Q: How does a nanobody hold on to a helical surface where exposed aromatic rings lie among charged side chains?

A: It has to cover the rings while leaving the charges paired or in water. The target here is the large ribosomal subunit protein uL29 from an Elusimicrobiota bacterium. All structures and outcomes that follow are computed, with none measured.

Q: The target sequence is: MAKKKQDDIRWHELTADELRAKLNGGREKLFDLKFKNTTAPLKNPREIRAVRKDIARALTILRQKGVSA

The starting nanobody is: QVQLQESGGGSVQAGGSLTLSCAASGYTESIYAMGWFRQAPGKENEGVAAITLENGFITYADSVKGRFTISRDNAKDTVYLRMNSLKPEDTAIYYCASYVYDDNDEPSPDYWGQGTQVTVSS

Here is the predicted structure of the unmutated complex.
């Protein structure tokens, strides 16, 4: 039995407004993670990297659609 | 260059309230978030509360949720920390801190105030 939770997001099918919501949510999550990990090195770098990848993906698709974030 | 000035610290009895203020000056256009950290004797610095300035996203340490409230006044580049139901465990030096726009991965704030003492007596 396979779980496909990562496949639930079809980034290229999202509207510009949905992409902006994903971007905003990602930035808030990234800030929350950084705030709660004030000492270096980062305590959960894998989660932070995953959120940053989602932010980058949203920005790339918004630029491909010719809109600002 | 960003400068942060805290005020409002002092001594109160357990159950009391204080409000801290932090005014930012200098190149404040670069600030995207401000917050409060505290350091008790013999302990590491810990985040208490923070707010992002554009969208108003707020986060708190679990130990202060429901007792502390962060807010801001955009006209003065000022954030406040209202502290209610204070406990002796809240005794610490409280630091205002700011995060500026950059692309590094450092979790630490970019600018810090000099700190204000809060002392809660039982």
């Amino acid at each position: 039995m396979a779980k496909k939770k990562q496949d639930d997001i079809r980034w290229h099918e999202l509207t510009a407004d949905e992409l902006r919501a994903k971007l905003n949510g990602g930035r808030e999550k990234l800030f929350d993670l950084k705030f709660k990990n004030t000492t270096a090195p980062l305590k959960n770098p894998r989660e932070i990297r995953a959120v940053r990848k989602d932010i980058a993906r949203a920005l790339t698709i918004l630029r491909q659609k010719g809109v600002s974030a | 260059q960003v400068q942060l000035q805290e005020s409002g610290g002092g001594s109160v009895q357990a159950g009391g309230s204080l409000t801290l203020s932090c005014a930012a000056s200098g190149y404040t256009e670069s600030i995207y978030a401000m917050g409060w950290f505290r350091q008790a004797p013999g302990k590491e610095n810990e985040g208490v509360a923070a707010i992002t300035l554009e969208n108003g996203f707020i986060t708190y340490a679990d130990s202060v949720k429901g007792r502390f409230t962060i807010s801001r006044d955009n006209a003065k580049d000022t954030v406040y920390l209202r502290m209610n139901s204070l406990k002796p465990e809240d005794t610490a030096i409280y630091y205002c801190a700011s995060y500026v726009y950059d692309d590094n991965d450092e979790p630490s704030p970019d600018y810090w105030g000099q700190g204000t003492q809060v002392t809660v007596s039982s």

Numbering is sequential along each chain, with no antibody scheme. Where do the two meet?

A: The binder's Tyr32, Ala33, Ala50, Thr52, Phe57 and Tyr99 surround the target's Phe31, while its Phe37, Ala50 and Thr59 lie against the target's Phe35.

Q: The first step puts aspartate in place of Glu29, arginine in place of Asn55 and threonine in place of Ile58. Only Asn55, in CDR2, has a steady contact, a hydrogen bond to the target's Asn24. What happens?

A: Computed binding goes up, and this becomes the working design. Arg55 rests against Asn24 and forms a salt bridge with the target's Glu28, although the binder's Pro107 leaves the target's Lys34. The charge pair is the likeliest cause, but the substitutions come together.

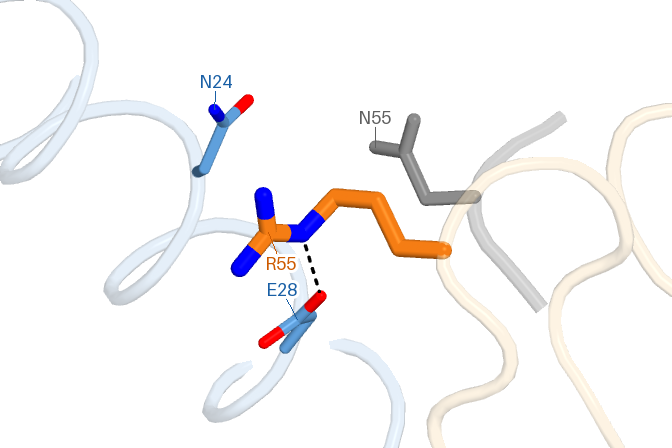
Arginine in place of Asn55 near the target's Asn24 and Glu28, with the old side chain gray, the new one orange and target residues blue. These views use one predicted model apiece and draw its polar contacts as dashes; the text follows the consensus of the predictions, so the two can differ.

Q: What about leucine in place of Ile31, threonine in place of Leu53 and tryptophan in place of Tyr99? Of these, only Tyr99 in CDR3 touches the target, at Phe31.

A: Computed binding is about level, so the working design stays. Trp99 reaches both Phe31 and Phe35, but the binder's Thr52 loses Phe31, and backbone hydrogen bonds shift in CDR3. Gains and losses may cancel.

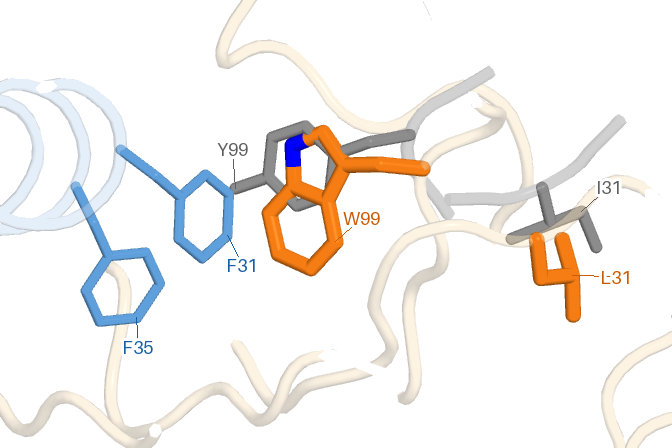
Tryptophan in place of Tyr99 and leucine in place of Ile31, with the target's Phe31 and Phe35.

Q: Next come tyrosine in place of Ala50, histidine in place of Arg55 and glutamate in place of Asp103. Ala50 touches both target rings, Arg55 pairs with Glu28, and Asp103 grazes Lys34.

A: These are predicted to destabilize the complex greatly. No reliable pose emerges. Tyrosine may crowd the rings, and the shorter, mostly neutral histidine may lose the charge pair, but their effects cannot be separated.

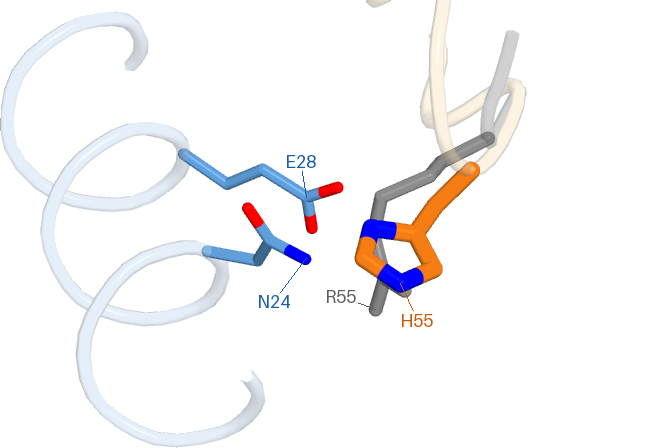
Histidine in place of Arg55, with the target's Asn24 and Glu28.

Q: And arginine in place of Asn104, whose backbone hydrogen-bonds to the target's Lys34 and Arg52?

A: The variant performs much the same in silico and is not kept. Arg104 finds no lasting partner, and the binder's Asp105 loses its salt bridge with Arg52. New contacts elsewhere, including binder Thr59 against Phe31, may compensate.

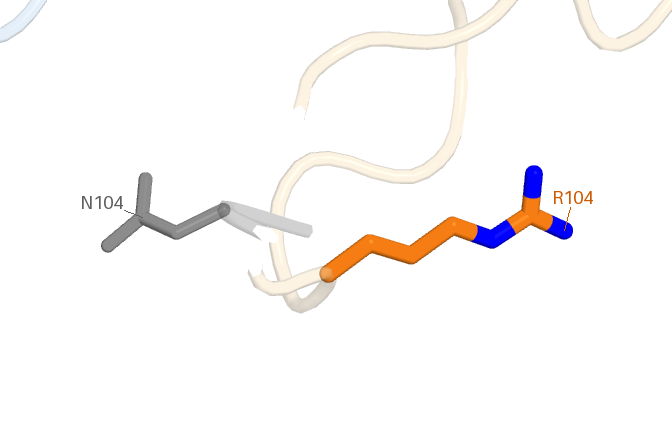
Arginine in place of Asn104, with the old binder laid onto the new pose and no target residue near enough to draw.

Q: What does tryptophan in place of Tyr99, on Phe31, do by itself?

A: Computed binding hardly moves. The larger ring adds Phe35, while the binder's Asn104 loses its backbone bond to Arg52. Extra aromatic contact seems to bring no net benefit, and tyrosine stays.

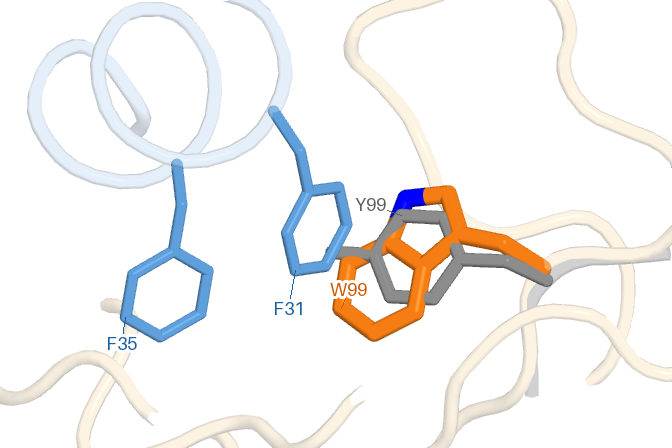
Tryptophan in place of Tyr99, with the target's Phe31 and Phe35.

Q: Consider proline in place of Thr59, serine in place of Tyr99 and histidine in place of Glu106. Thr59 hydrogen-bonds to the target's Asp32 and touches Phe35, Tyr99 covers Phe31, and Glu106 brushes Lys34.

A: This is expected to be a far weaker binder, and its placement is uncertain. Proline removes a hydroxyl and may distort the strand, while serine probably uncovers Phe31. Any of the substitutions could contribute.

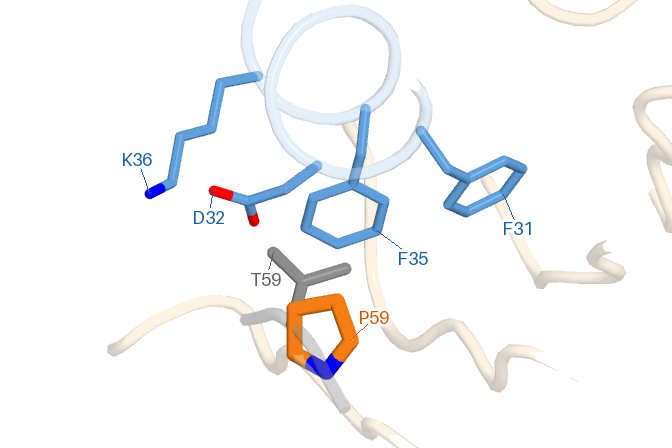
Proline in place of Thr59, with the target's Phe31, Asp32, Phe35 and Lys36.

Q: Phe57 in CDR2 lies across the target's Glu28, Phe31 and Asp32. What about glutamate in place of Phe57?

A: Computed binding drops sharply, with no dependable pose. The substitution removes a ring and would set a negative charge between two acids, both plausible penalties.

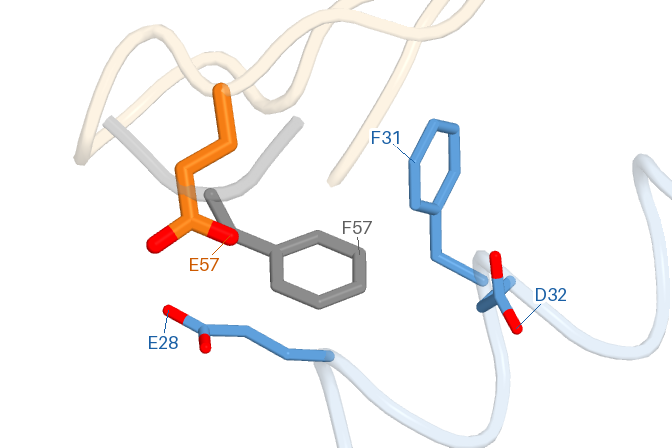
Glutamate in place of Phe57, with the target's Glu28, Phe31 and Asp32.

Q: And proline in place of Arg55, the partner of Asn24 and Glu28?

A: It underperforms badly in silico. The model cannot place it with confidence, but proline offers Glu28 no charge and may also bend CDR2.

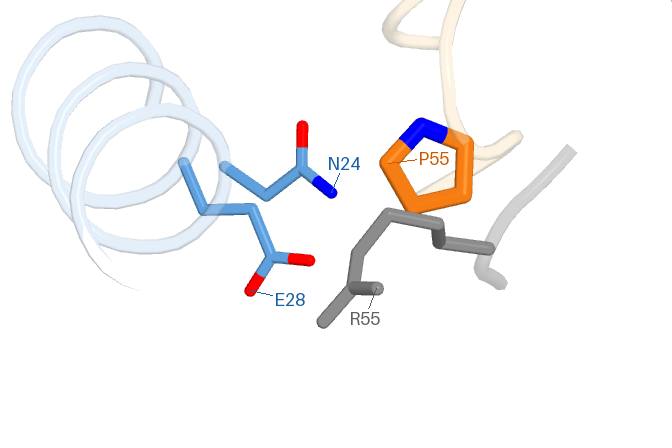
Proline in place of Arg55, with the target's Asn24 and Glu28.

Q: How about leucine in place of Arg55, beside those same residues?

A: That too is predicted to destabilize the complex severely, leaving the pose unresolved. Leucine lacks proline's backbone constraint, which suggests that the shared problem is losing a polar partner for this patch.

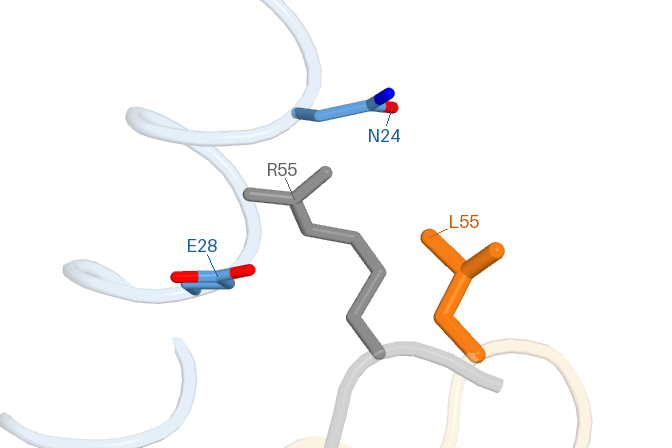
Leucine in place of Arg55, with the target's Asn24 and Glu28.

Q: What does tyrosine in place of Phe57 do at Glu28, Phe31 and Asp32?

A: A weaker binder is expected. Only a hydroxyl is added, so the fit may be tight, though no pose is firm enough to show it.

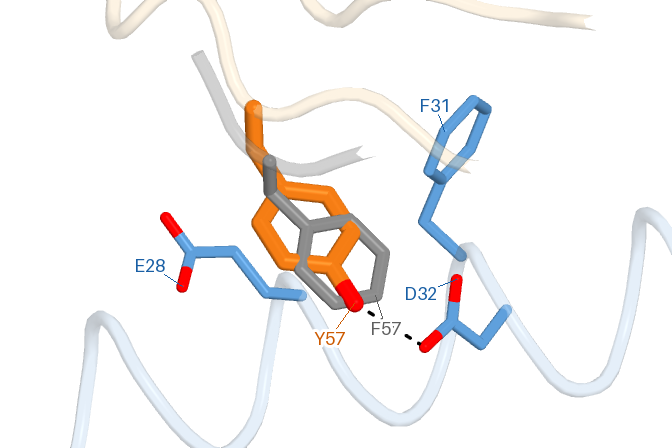
Tyrosine in place of Phe57, with the target's Glu28, Phe31 and Asp32.

Q: Take valine in place of Ala50, histidine in place of Arg55 and tyrosine in place of Phe57. The old residues cover both target rings and the stretch from Asn24 to Asp32.

A: Computed binding falls steeply, and no trustworthy pose remains. Tyr57 already costs something alone. Added bulk at 50 or the lost arginine may account for the rest.

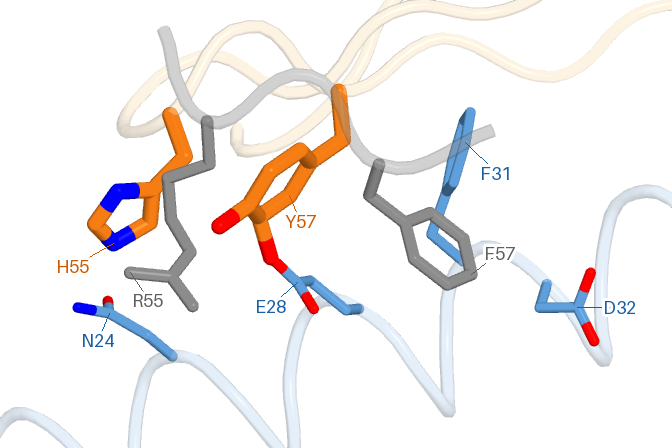
Tyrosine in place of Phe57 and histidine in place of Arg55, with the target's Asn24, Glu28, Phe31 and Asp32.

Q: Now leucine in place of Arg55, tyrosine in place of Phe57 and glycine in place of Tyr99, residues that meet Asn24, Glu28, Phe31 and Asp32 between them?

A: The combination underperforms in silico, though less than Leu55 alone. With the pose uncertain, contacts cannot explain why the penalties fail to add up.

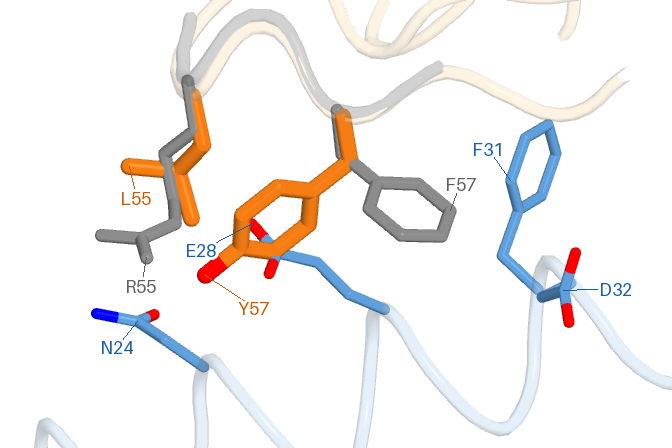
Tyrosine in place of Phe57 and leucine in place of Arg55, laid onto the earlier design's pose, with the target's Asn24, Glu28, Phe31 and Asp32.

Q: Asp105 in CDR3 forms a salt bridge with the target's Arg52. What about glycine in place of Asp105?

A: It is predicted to stabilize the complex and joins the working design. Gly105 has no steady contact, and Asn104 loses its bond to Arg52. However, the binder's Thr59, Ala61 and Glu106 gain contact with the target's Phe31, Thr39 and Leu30, respectively. A more flexible loop may let the nanobody settle better.

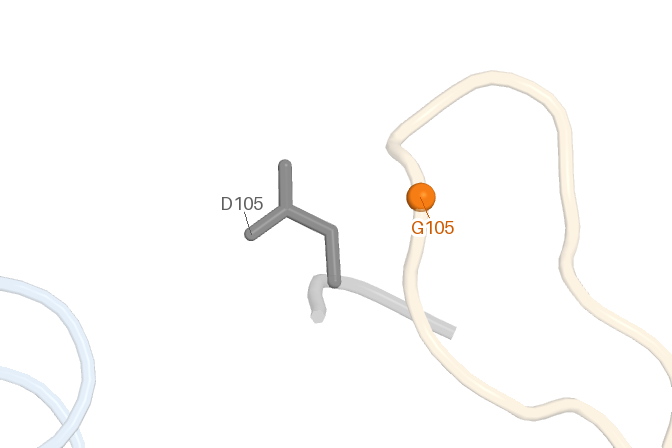
Glycine in place of Asp105, with the old binder laid onto the new pose and no target residue near enough to draw.

Q: On that design, what follows from asparagine in place of Phe57, the ring over Glu28, Phe31 and Asp32?

A: A much weaker binder is expected. Asn57 hydrogen-bonds to Glu28 but no longer covers Phe31. CDR3 gains contact with the target's Arg27, while Arg55 leaves Asn24 and Thr59 leaves Phe31. Polar gains apparently cannot repay the lost packing.

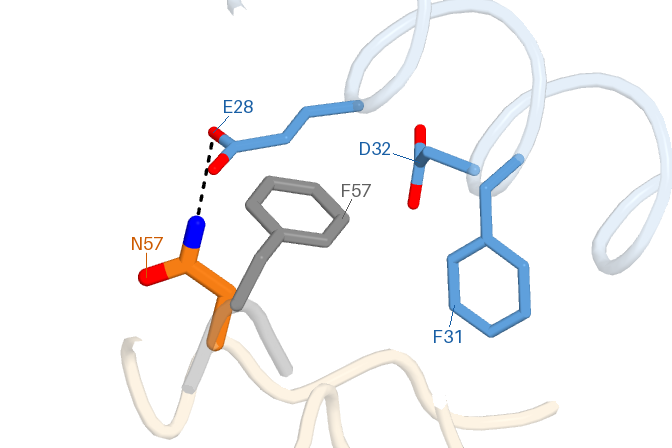
Asparagine in place of Phe57, with the target's Glu28, Phe31 and Asp32.

Q: And lysine in place of Phe57, facing the same ring and acids?

A: Computed binding goes down. Lys57 lies along Glu28 and pairs with Asp32, and the neighbors shift much as with asparagine. It also misses Phe31, the likely cost.

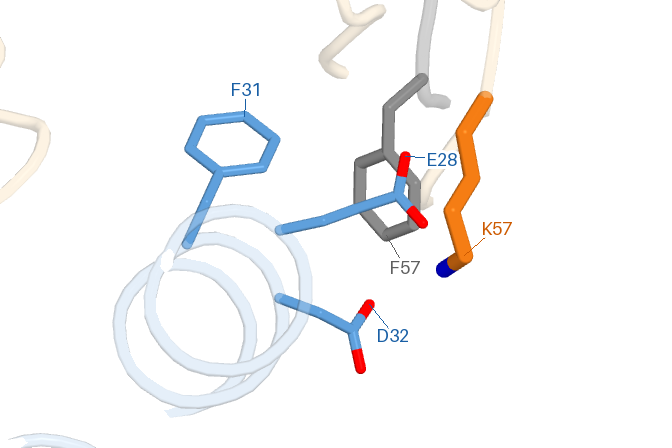
Lysine in place of Phe57, with the target's Glu28, Phe31 and Asp32.

Q: What about arginine in place of Phe57, at that spot?

A: It underperforms by a wide margin in silico, despite salt bridges to both Glu28 and Asp32. Again position 57 loses Phe31, which suggests that the ring matters more than matching charges. The contacts do not explain why arginine fares worse than lysine.

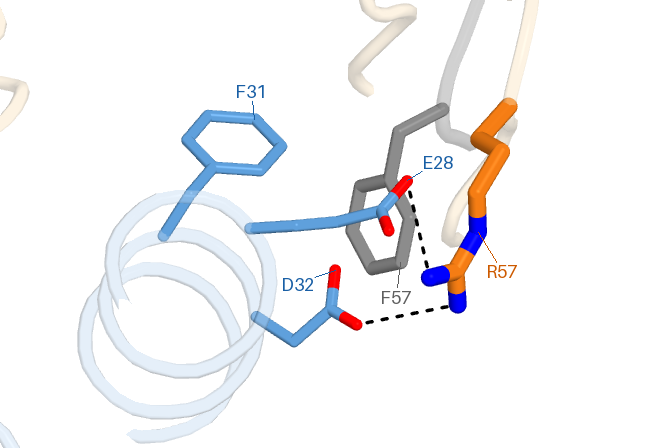
Arginine in place of Phe57, with the target's Glu28, Phe31 and Asp32.

Q: Tyr101 in CDR3 only skims the target's Arg27. What does leucine in place of Tyr101 do?

A: This is expected to be a stronger binder, and it becomes the working design. Leu101 and Pro107 pack against Arg27, and the Gly105 backbone hydrogen-bonds to it. Thr59 also packs against Asp32, while Tyr32 leaves Phe31, Ala61 leaves Thr39 and Glu106 loses a salt bridge with Lys34. The smaller side chain probably suits arginine's hydrocarbon stem and lets the loop approach.

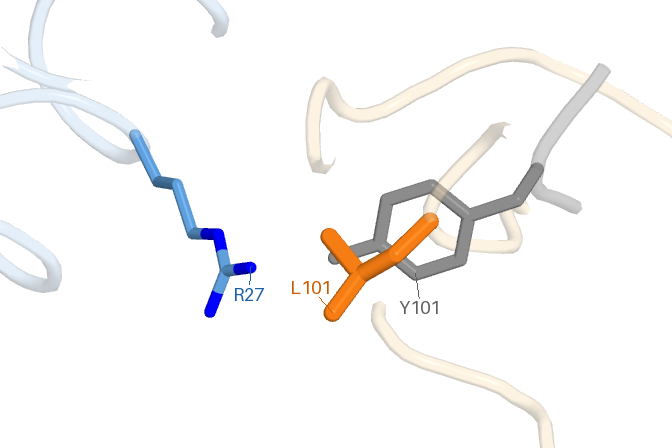
Leucine in place of Tyr101, with the target's Arg27.

Q: In this setting, what about tryptophan in place of Tyr99, still on Phe31?

A: Computed binding is essentially unchanged, so tyrosine remains. Trp99 again adds Phe35, while Thr59 stops packing against Asp32. Either ring seems adequate.

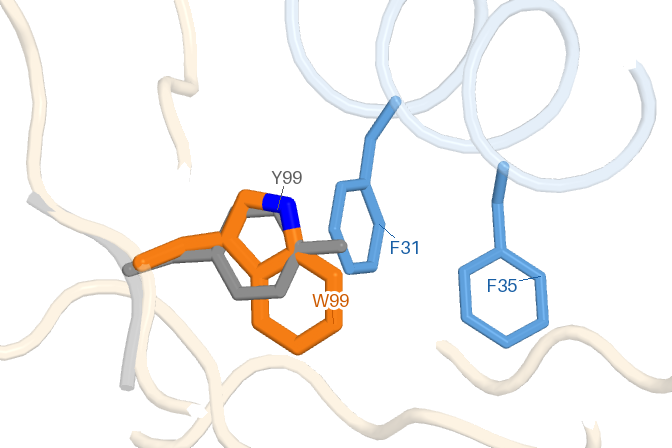
Tryptophan in place of Tyr99, with the target's Phe31 and Phe35.

Q: Which design is best overall?

A: The one carrying Asp29, Arg55, Thr58, Leu101 and Gly105. It far outperforms the start in silico, with a moderately confident interface.

Its sequence is: QVQLQESGGGSVQAGGSLTLSCAASGYTDSIYAMGWFRQAPGKENEGVAAITLERGFTTYADSVKGRFTISRDNAKDTVYLRMNSLKPEDTAIYYCASYVLDDNGEPSPDYWGQGTQVTVSS

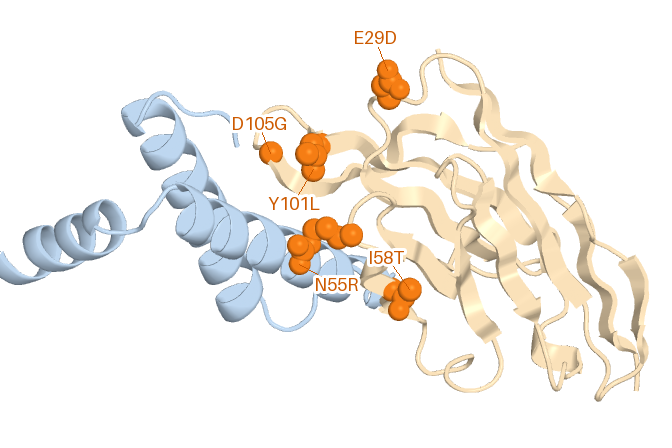
The whole final complex, with the target pale blue, the binder pale orange and side chains that differ from the start as orange spheres.

Q: What does this target want from a binder?

A: The predictions favor nonpolar cover for the target's Phe31 and Phe35, with phenylalanine at binder position 57 and tyrosine or tryptophan at 99. Small Ala50 and the hydroxyl-bearing Thr59 complete that patch, although neither is varied alone. At the edges, they favor arginine at 55 for the target's Glu28, leucine at 101 against Arg27, and glycine at 105, with Glu106 pairing with Arg52 in the final model. They disfavor proline or leucine at 55, and polar or charged replacements for Phe57, even tyrosine. A salt bridge gained by uncovering Phe31 is predicted to be a poor trade.